# Edit by edit: a nanobody against a tetratricopeptide repeat protein

The target is a tetratricopeptide repeat protein from Planctomycetota, and the binder is a nanobody.

Target, numbered sequentially: MRGDLQWHKTELAAREANGRGDRELAIQLMAQAVTEARDPSLPWHELQSALAGSALFHEHVTFDFALAMAHYRESHEILSSNIGADARESVSFAECMAECAAKLLDDSD

Starting nanobody, also numbered sequentially: QVQLQESGGGLVQAGGSLRVSCAASGRSLSRYDVAWFRQAPGKEREFLAAMLPGGYTYYGDSVRGRFTISRDYAKNSVDLQLDGLRPEDTAVYYCAATNNLGDPLRPENYDYWGQGTQVTVSS

Backbone model:
């Protein structure tokens, strides 16, 4: 497929399932994609990207804001440790986390 | 709400290169799936490339190796570099964005669209 790694194909399959309304399969495949991206032989960007995709999925599709925040946090830690917390990409990602954190606080009421 | 504006289209000779840009206002594109599609007269919209949140990319089979999608955080834009252009690449090039986390390859899954920029490749 266009990304060429297994987790890329799995993530695309998750999005295809979500697009046709198969939410349970989409959740399963998204979790599988993250597991596949944890392969230590992969460049650090791969896991960082997979976690970002999973976080967005749970923020916007499942509304599991706690899991979304967990994956945002881990993704941001990987990004910051490799390019620095003040890099534009790291700052932009922190803005996503802040928006999700606000939703998590509202939901916990 | 995000508003998208394409630019960079034009006339180019076969074998040439062009860079099209998708600039956004309102919100950062880093939170969206952003894709480029094209549509030639009488054809359906064709997927070219997508940039997902976190920076990961997908390419359509017909353009793999010739087109490159990239992000410019300072300009809040997602750009498509078009290399090795052929007359059959002549089309209107469209930028699209969504955060519904559906299939990034399908145009019907995108909520926000630019008006398009014309690319014409002469032989």
């Amino acid at each position: 497929m266009r990304g060429d790694l297994q987790w890329h194909k799995t993530e695309l399959a998750a999005r295809e399932a979500n697009g046709r309304g198969d939410r349970e399969l989409a959740i399963q495949l998204m979790a599988q994609a993250v597991t596949e991206a944890r392969d230590p032989s992969l460049p650090w960007h791969e896991l960082q990207s997979a976690l970002a995709g999973s976080a967005l999925f749970h923020e916007h599709v499942t509304f599991d804001f706690a899991l979304a925040m967990a994956h945002y946090r881990e993704s941001h830690e990987i990004l910051s440790s490799n390019i620095g917390a003040d890099a534009r990409e790291s700052v932009s990602f922190a803005e996503c986390m802040a928006e999700c954190a606000a939703k998590l606080l509202d939901d916990s009421d | 709400q995000v508003q998208l504006q394409e630019s960079g289209g034009g006339l180019v000779q076969a074998g040439g290169s062009l860079r099209v840009s998708c600039a956004a206002s309102g919100r950062s594109l880093s939170r969206y799936d952003v894709a480029w599609f094209r549509q030639a007269p009488g054809k359906e919209r064709e997927f070219l490339a997508a940039m997902l949140p976190g920076g990961y990319t997908y390419y359509g089979d017909s353009v793999r190796g010739r087109f490159t999608i990239s992000r410019d955080y300072a300009k809040n834009s997602v750009d498509l570099q078009l290399d090795g252009l052929r007359p059959e690449d002549t089309a209107v090039y469209y930028c699209a964005a969504t955060n519904n986390l559906g299939d990034p390859l399908r145009p019907e899954n995108y909520d926000y669209w630019g008006q398009g920029t014309q690319v014409t490749v002469s032989s």

Structures and outcomes alike are computed: every gain or loss in binding below is a prediction, not a measurement.

## 1. T57N, D103E and L105I

The first mutant changes the starting design, which is the first running best. In CDR2, T57 only grazes the target's G3. In CDR3, D103 pairs backbone to backbone with target R15 and lies against E16, a residue of the same charge, while L105 packs on target L12. Which direction does predicted binding move with T57N, D103E and L105I together?

Result: Downward, so the starting design stays the running best. N57 finds no steady contact, E103 keeps only a hydrogen bond from its backbone to R15, and I105 leaves L12 for R15. Nearby, L52 of the binder also loses its packing on R15. The edits arrive together, so the predicted loss can't be pinned on any one of them.

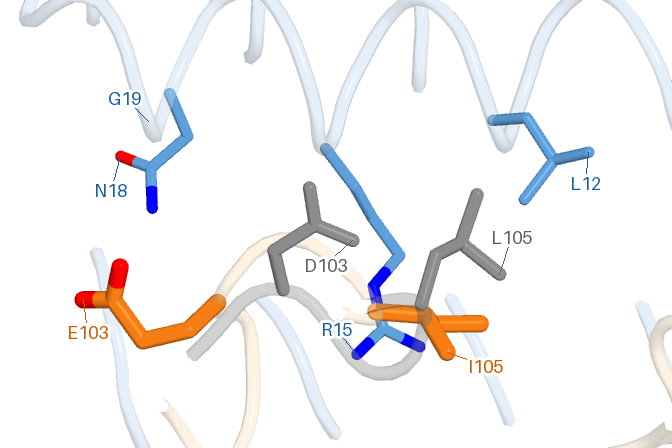
Close-up of D103E and L105I near target residues L12, R15, N18 and G19, with the old binder laid onto the new pose; old side chains are gray, new ones orange and the target's residues blue. Only one of the repeated predictions is pictured each time, with dashes for its possible hydrogen bonds; the description keeps to bonds found in a majority of the models.

## 2. G54F

G54 sits in CDR2. With no side chain to offer, it meets the target through a hydrogen bond from its backbone to S49. Is the G54F mutant predicted to be a stronger or weaker binder than the running best?

Result: Stronger, and G54F is carried forward. F54 packs on the target's A52, L56, Y72, F93 and C96. The bond to S49 disappears, as does the backbone pairing between binder D103 and target R15. The likely reason for the gain is that a large aromatic side chain covers a mostly nonpolar patch that glycine leaves bare.

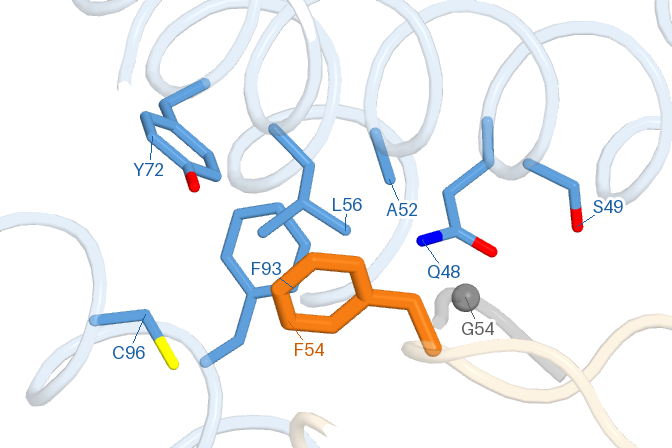
Close-up of G54F with target residues Q48, S49, A52, L56, Y72, F93 and C96.

## 3. D103L

In the running best, D103 in CDR3 still packs against target E16, with the two negative charges close together. Does D103L give the target a stronger predicted partner than the running best?

Result: No, a much weaker one, and the edit is dropped. L103 packs on both L12 and E16 of the target. On paper this looks like an improvement, since a clash of like charges is gone and a nonpolar contact is gained. The contacts don't explain the large predicted loss.

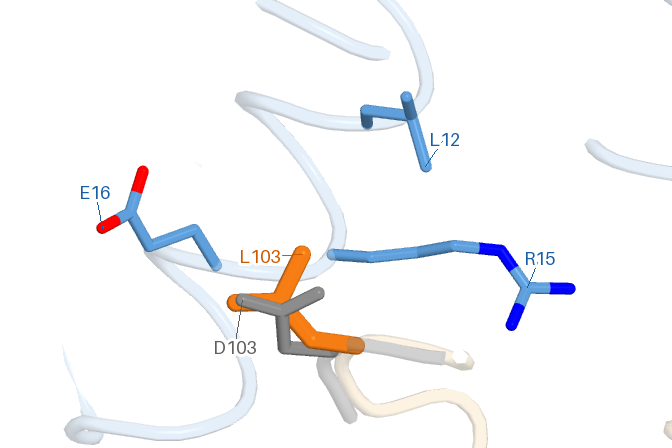
Close-up of D103L with target residues L12, R15 and E16.

## 4. L52G

L52, in CDR2, packs on target R15. Is predicted binding to the target worse or better with L52G?

Result: Worse, so L52 stays. G52 has no steady contact with the target. Elsewhere, binder D61 gains a hydrogen bond to the backbone of target M1, but F54 loses Y72 and Y58 loses its bond to the backbone of H8. A plausible reason for the decline is that glycine has no side chain to replace leucine's packing on R15.

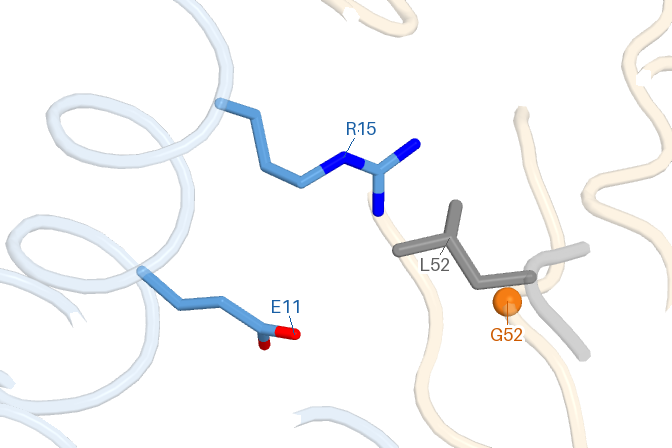
Close-up of L52G with target residues E11 and R15.

## 5. R31H, Y56K and L101E

This mutant reaches across three loops. R31 in CDR1 packs on target C96 and forms a salt bridge with E99. Y56 in CDR2 packs on W7 and E11 and hydrogen-bonds to E11. L101 in CDR3 packs on R15, L56 and V61, and its backbone bonds to N18. Which direction does predicted binding move with R31H, Y56K and L101E?

Result: Downward, and none of the three is kept. H31 holds C96 and E99, but with a hydrogen bond in place of the salt bridge. K56 merely brushes E11. E101 gains a salt bridge with target R15 and keeps its neighbors L56 and V61, adding F57. One possible cost is placing a charge among those nonpolar side chains, though the combination doesn't show how much each edit matters.

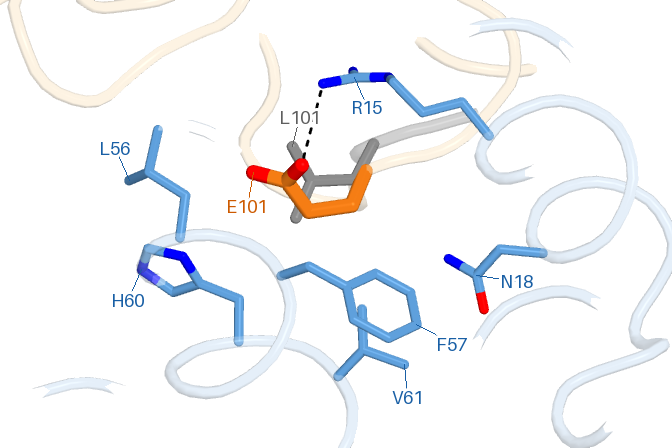
Close-up of L101E with target residues R15, N18, L56, F57, H60 and V61.

## 6. Y58H

Y58, in CDR2, hydrogen-bonds to the backbone of target H8 and to E11, and packs on L12. Is the Y58H mutant predicted to be a stronger or weaker binder than the running best?

Result: Neither; it comes out about level, and the running best stands. H58 keeps the packing on L12 but neither hydrogen bond, while binder R64 now packs on target R2. The contacts alone don't say why losing both bonds costs so little here.

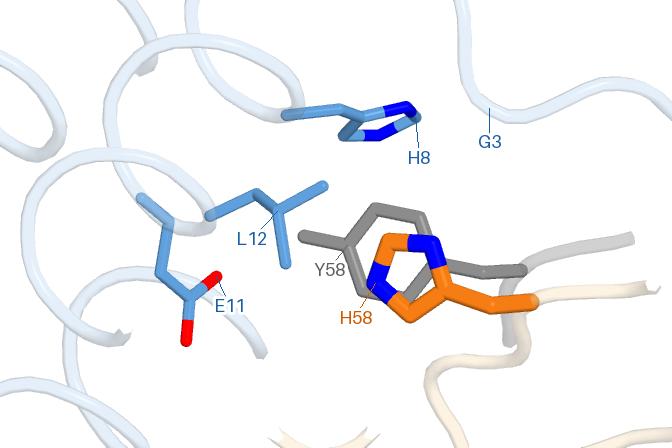
Close-up of Y58H with target residues G3, H8, E11 and L12.

## 7. L101D

Position 101 in CDR3 is now edited on its own. L101 packs on target R15, L56 and V61, with its backbone bonded to N18. Does L101D make a stronger predicted partner for the target than the running best?

Result: No, a far weaker one, and leucine stays. The modelling doesn't settle on a trustworthy placement for this mutant, so there are no new contacts to read. The likely problem is that a short, charged side chain is a poor match for the nonpolar L56 and V61.

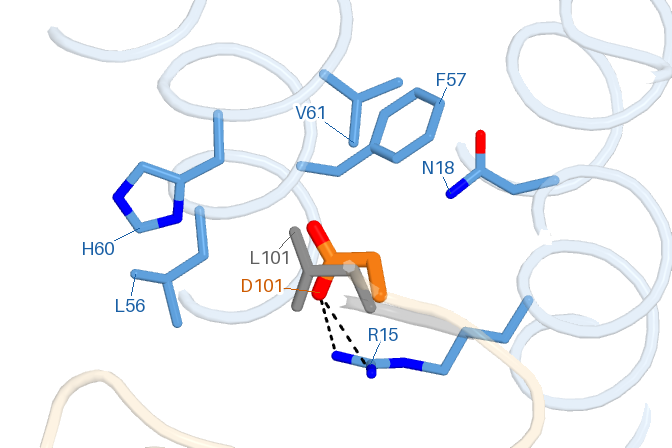
Close-up of L101D with target residues R15, N18, L56, F57, H60 and V61.

## 8. P104I

P104, in CDR3, packs on target L12 and R15. Is predicted binding worse or better with P104I?

Result: Neither; it's about unchanged, and the running best keeps its proline. I104 holds L12 but lets go of R15, while the neighboring D103 regains its backbone pairing with R15. Trading one nonpolar side chain for another probably leaves the character of this contact much as it was.

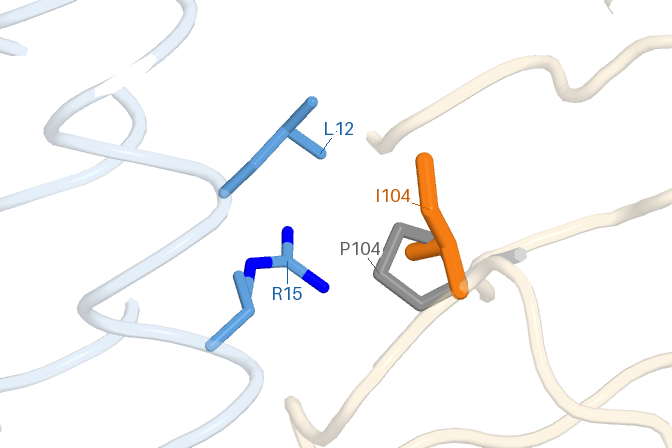
Close-up of P104I with target residues L12 and R15.

## 9. Y56H, L101F and P104F

Three positions seen before change together. Y56 packs on target W7 and E11 and hydrogen-bonds to E11; L101 packs on R15, L56 and V61; P104 packs on L12 and R15. Which direction does predicted binding move with Y56H, L101F and P104F?

Result: Upward, and all three edits are carried forward with G54F. H56 keeps W7 and the hydrogen bond to E11. F101 holds all of leucine's contacts and adds F57 and H60, while F104 keeps L12 and R15. The larger aromatic side chain at 101 may help by covering more of the target's nonpolar surface, but the predicted gain belongs to the trio.

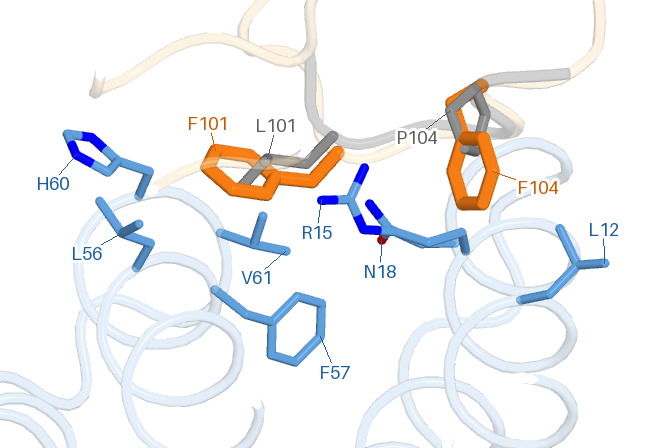
Close-up of L101F and P104F with target residues L12, R15, N18, L56, F57, H60 and V61.

## 10. F54L, Y58I and L105Y

In the new running best, F54 packs on target S92, F93 and C96. Y58 packs on G3 and H8 and hydrogen-bonds to the backbone of H8 and to E11. L105 packs on L12. Is the F54L, Y58I, L105Y mutant predicted to be a stronger or weaker binder than the running best?

Result: Much weaker, and all three edits are dropped. L54 touches A52 and F93, I58 has no steady contact, and Y105 stays on L12. Binder R31 also ends up near target K103, which has the same charge. Isoleucine's side chain can't hydrogen-bond, which probably accounts for the lost bonds at 58, but the large drop can't be divided among the edits.

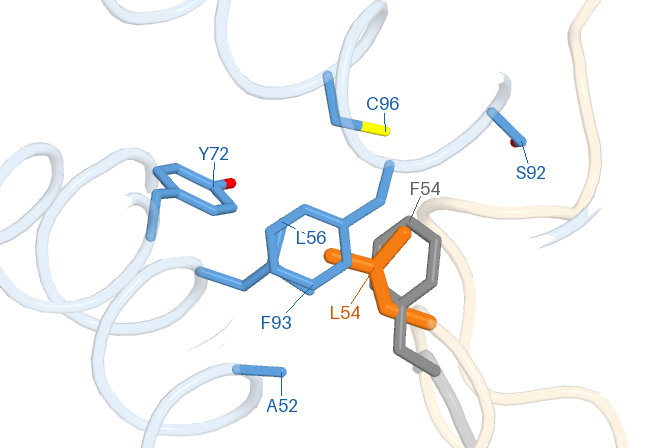
Close-up of F54L with target residues A52, L56, Y72, S92, F93 and C96.

## 11. P53G

P53, in CDR2, packs on target L56. Does P53G give the target a stronger predicted partner than the running best?

Result: No, a weaker one, so proline stays. G53 hardly reaches L56. The binder's R27 gains a salt bridge with target E99, yet F101 loses H60 and L105 loses L12. The decline likely owes something to the missing nonpolar side chain against L56.

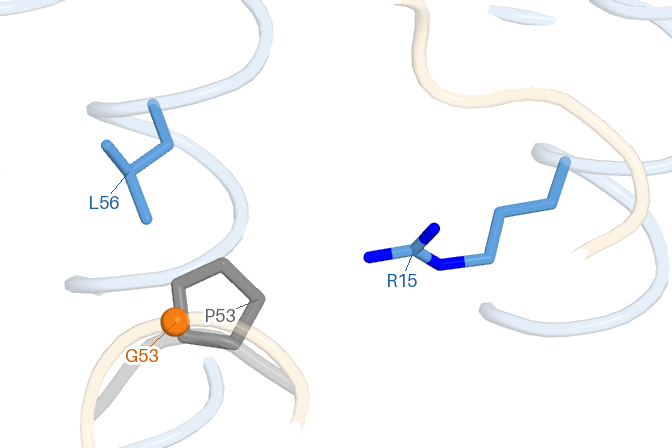
Close-up of P53G with target residues R15 and L56.

## 12. S30G

S30, in CDR1, makes only light contact with target S92. Is predicted binding worse or better with S30G?

Result: Worse, and serine stays. G30 has no steady contact. Farther away, Y58 loses its bond to target E11, D103 its packing on E16, and L105 its packing on L12. So faint a contact at position 30 doesn't readily explain the result.

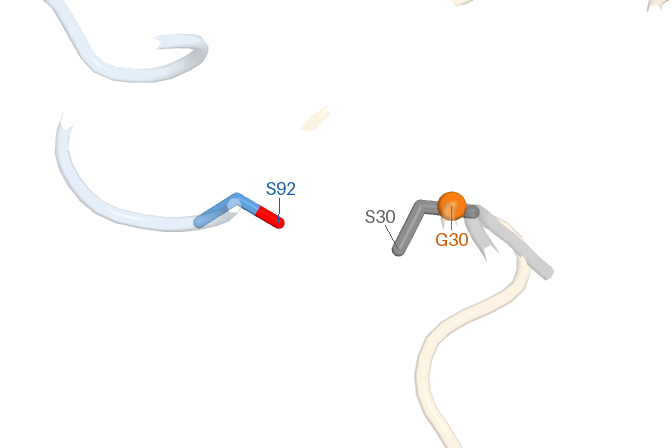
Close-up of S30G with target residue S92.

## 13. D33E, Y58W and F104L

D33, in CDR1, forms a salt bridge with target R15. Y58 packs on G3 and H8 and hydrogen-bonds to the backbone of H8 and to E11. F104 packs on L12 and R15. Which direction does predicted binding move with D33E, Y58W and F104L?

Result: Nowhere much; it stays about flat, and the running best is unchanged. E33 keeps the salt bridge, as its matching negative charge would suggest, and adds packing on L56. W58 packs on L12 instead, and L104 keeps only R15. Individual effects could be canceling out, so the flat result doesn't show that each edit is neutral.

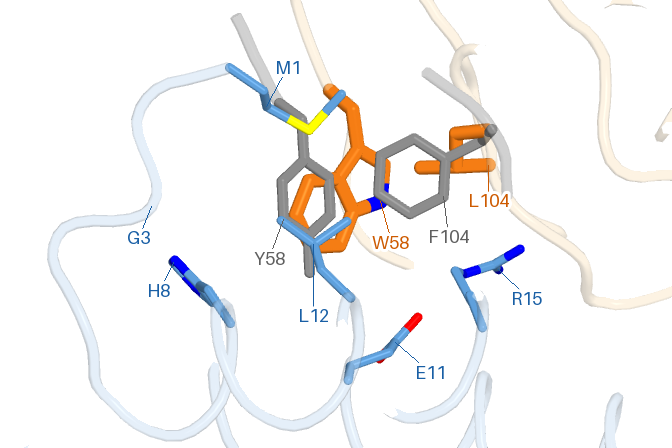
Close-up of Y58W and F104L with target residues M1, G3, H8, E11, L12 and R15.

## 14. R31N

R31, in CDR1, packs on target C96 and forms a salt bridge with E99. Is the R31N mutant predicted to be a stronger or weaker binder than the running best?

Result: Weaker, and arginine stays for now. N31 makes only passing contact with L56, C96 and E99. Asparagine is uncharged, so the salt bridge can't form, which is the likely reason for the decline.

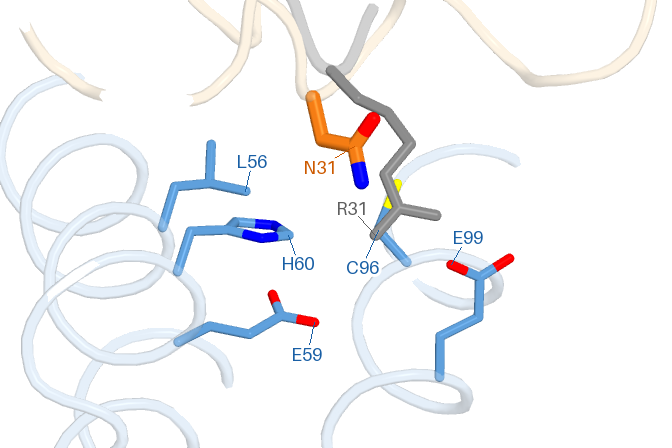
Close-up of R31N with target residues L56, E59, H60, C96 and E99.

## 15. F54Y, T57S and Y58I

F54 packs on target S92, F93 and C96. T57 lightly touches R2 and G3. Y58 packs on G3 and H8, with hydrogen bonds to the backbone of H8 and to E11. Does this combination make a stronger predicted partner for the target than the running best?

Result: No, a far weaker one, and nothing is kept. Y54 retains its packing and adds hydrogen bonds to S92 and, through its own backbone, to Q48. S57 has no steady contact, and I58 packs on M1 without the old hydrogen bonds. The loss of those bonds may contribute, but the edits aren't separated.

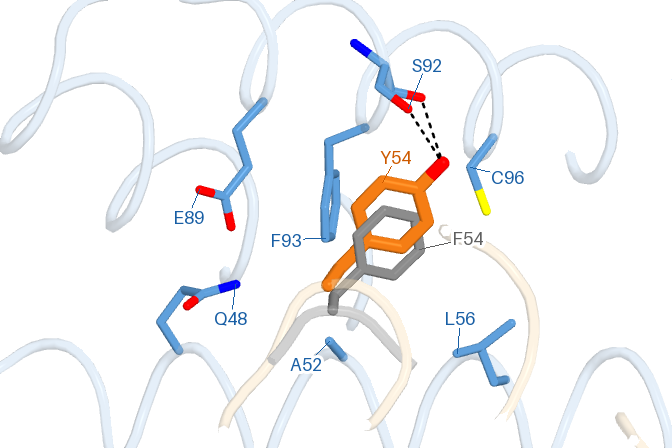
Close-up of F54Y with target residues Q48, A52, L56, E89, S92, F93 and C96.

## 16. R31K

R31 returns alone, with its packing on target C96 and its salt bridge with E99. Is predicted binding worse or better with R31K?

Result: Better, and R31K is carried forward. K31 keeps C96 and E99, adds packing on L56, and forms a further salt bridge with target E59. Lysine retains the positive charge, and the second acidic partner is the likely source of the gain.

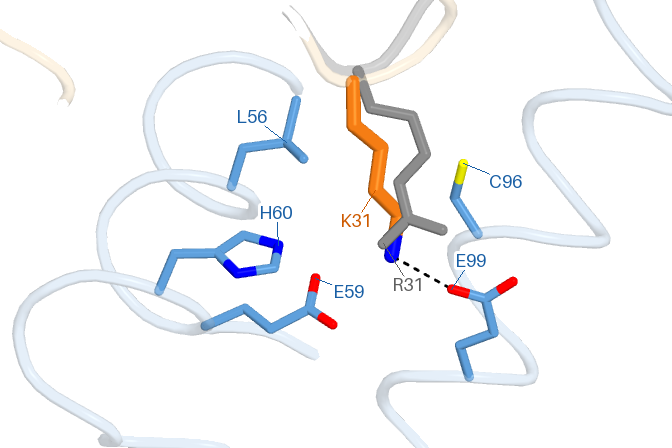
Close-up of R31K with target residues L56, E59, H60, C96 and E99.

## The overall best

The last running best is the overall best. It carries R31K, G54F, Y56H, L101F and P104F, and is predicted to bind far better than the starting design, with a confidently modelled interface.

Final nanobody: QVQLQESGGGLVQAGGSLRVSCAASGRSLSKYDVAWFRQAPGKEREFLAAMLPFGHTYYGDSVRGRFTISRDYAKNSVDLQLDGLRPEDTAVYYCAATNNFGDFLRPENYDYWGQGTQVTVSS

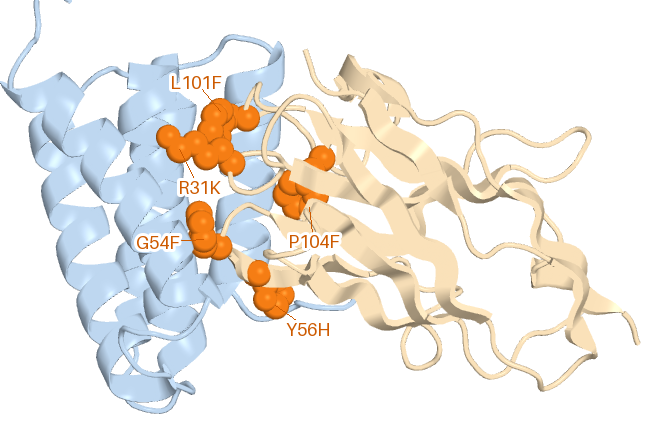
The whole final complex, with the target pale blue, the binder pale orange and the side chains that differ from the start shown as orange spheres.

## What this target wants from a binder

The predictions favor a positive charge at 31, facing target E59 and E99. Lysine does better than arginine, and arginine better than asparagine. At 33, a negative charge suits R15; glutamate keeps that bridge, though it is tried only in company.

In CDR2, they favor a large aromatic at 54, where phenylalanine clearly beats glycine, along with leucine at 52 and proline at 53. Leucine and tyrosine at 54 appear only in losing combinations, so their own effects are unknown. Position 58 tolerates histidine, but isoleucine is a risk, present in two combinations that fall far behind.

In CDR3, 101 calls for a nonpolar side chain against L56 and V61. Phenylalanine belongs to a winning trio, while aspartate alone is badly disfavored. Position 104 accepts proline or isoleucine equally, and phenylalanine is part of that same trio. Aspartate at 103 is best left alone, even though its contacts don't reveal why.

Above all, the predictions advise against acidic side chains at 101 and against glycine at 30, 52, 53 or 54.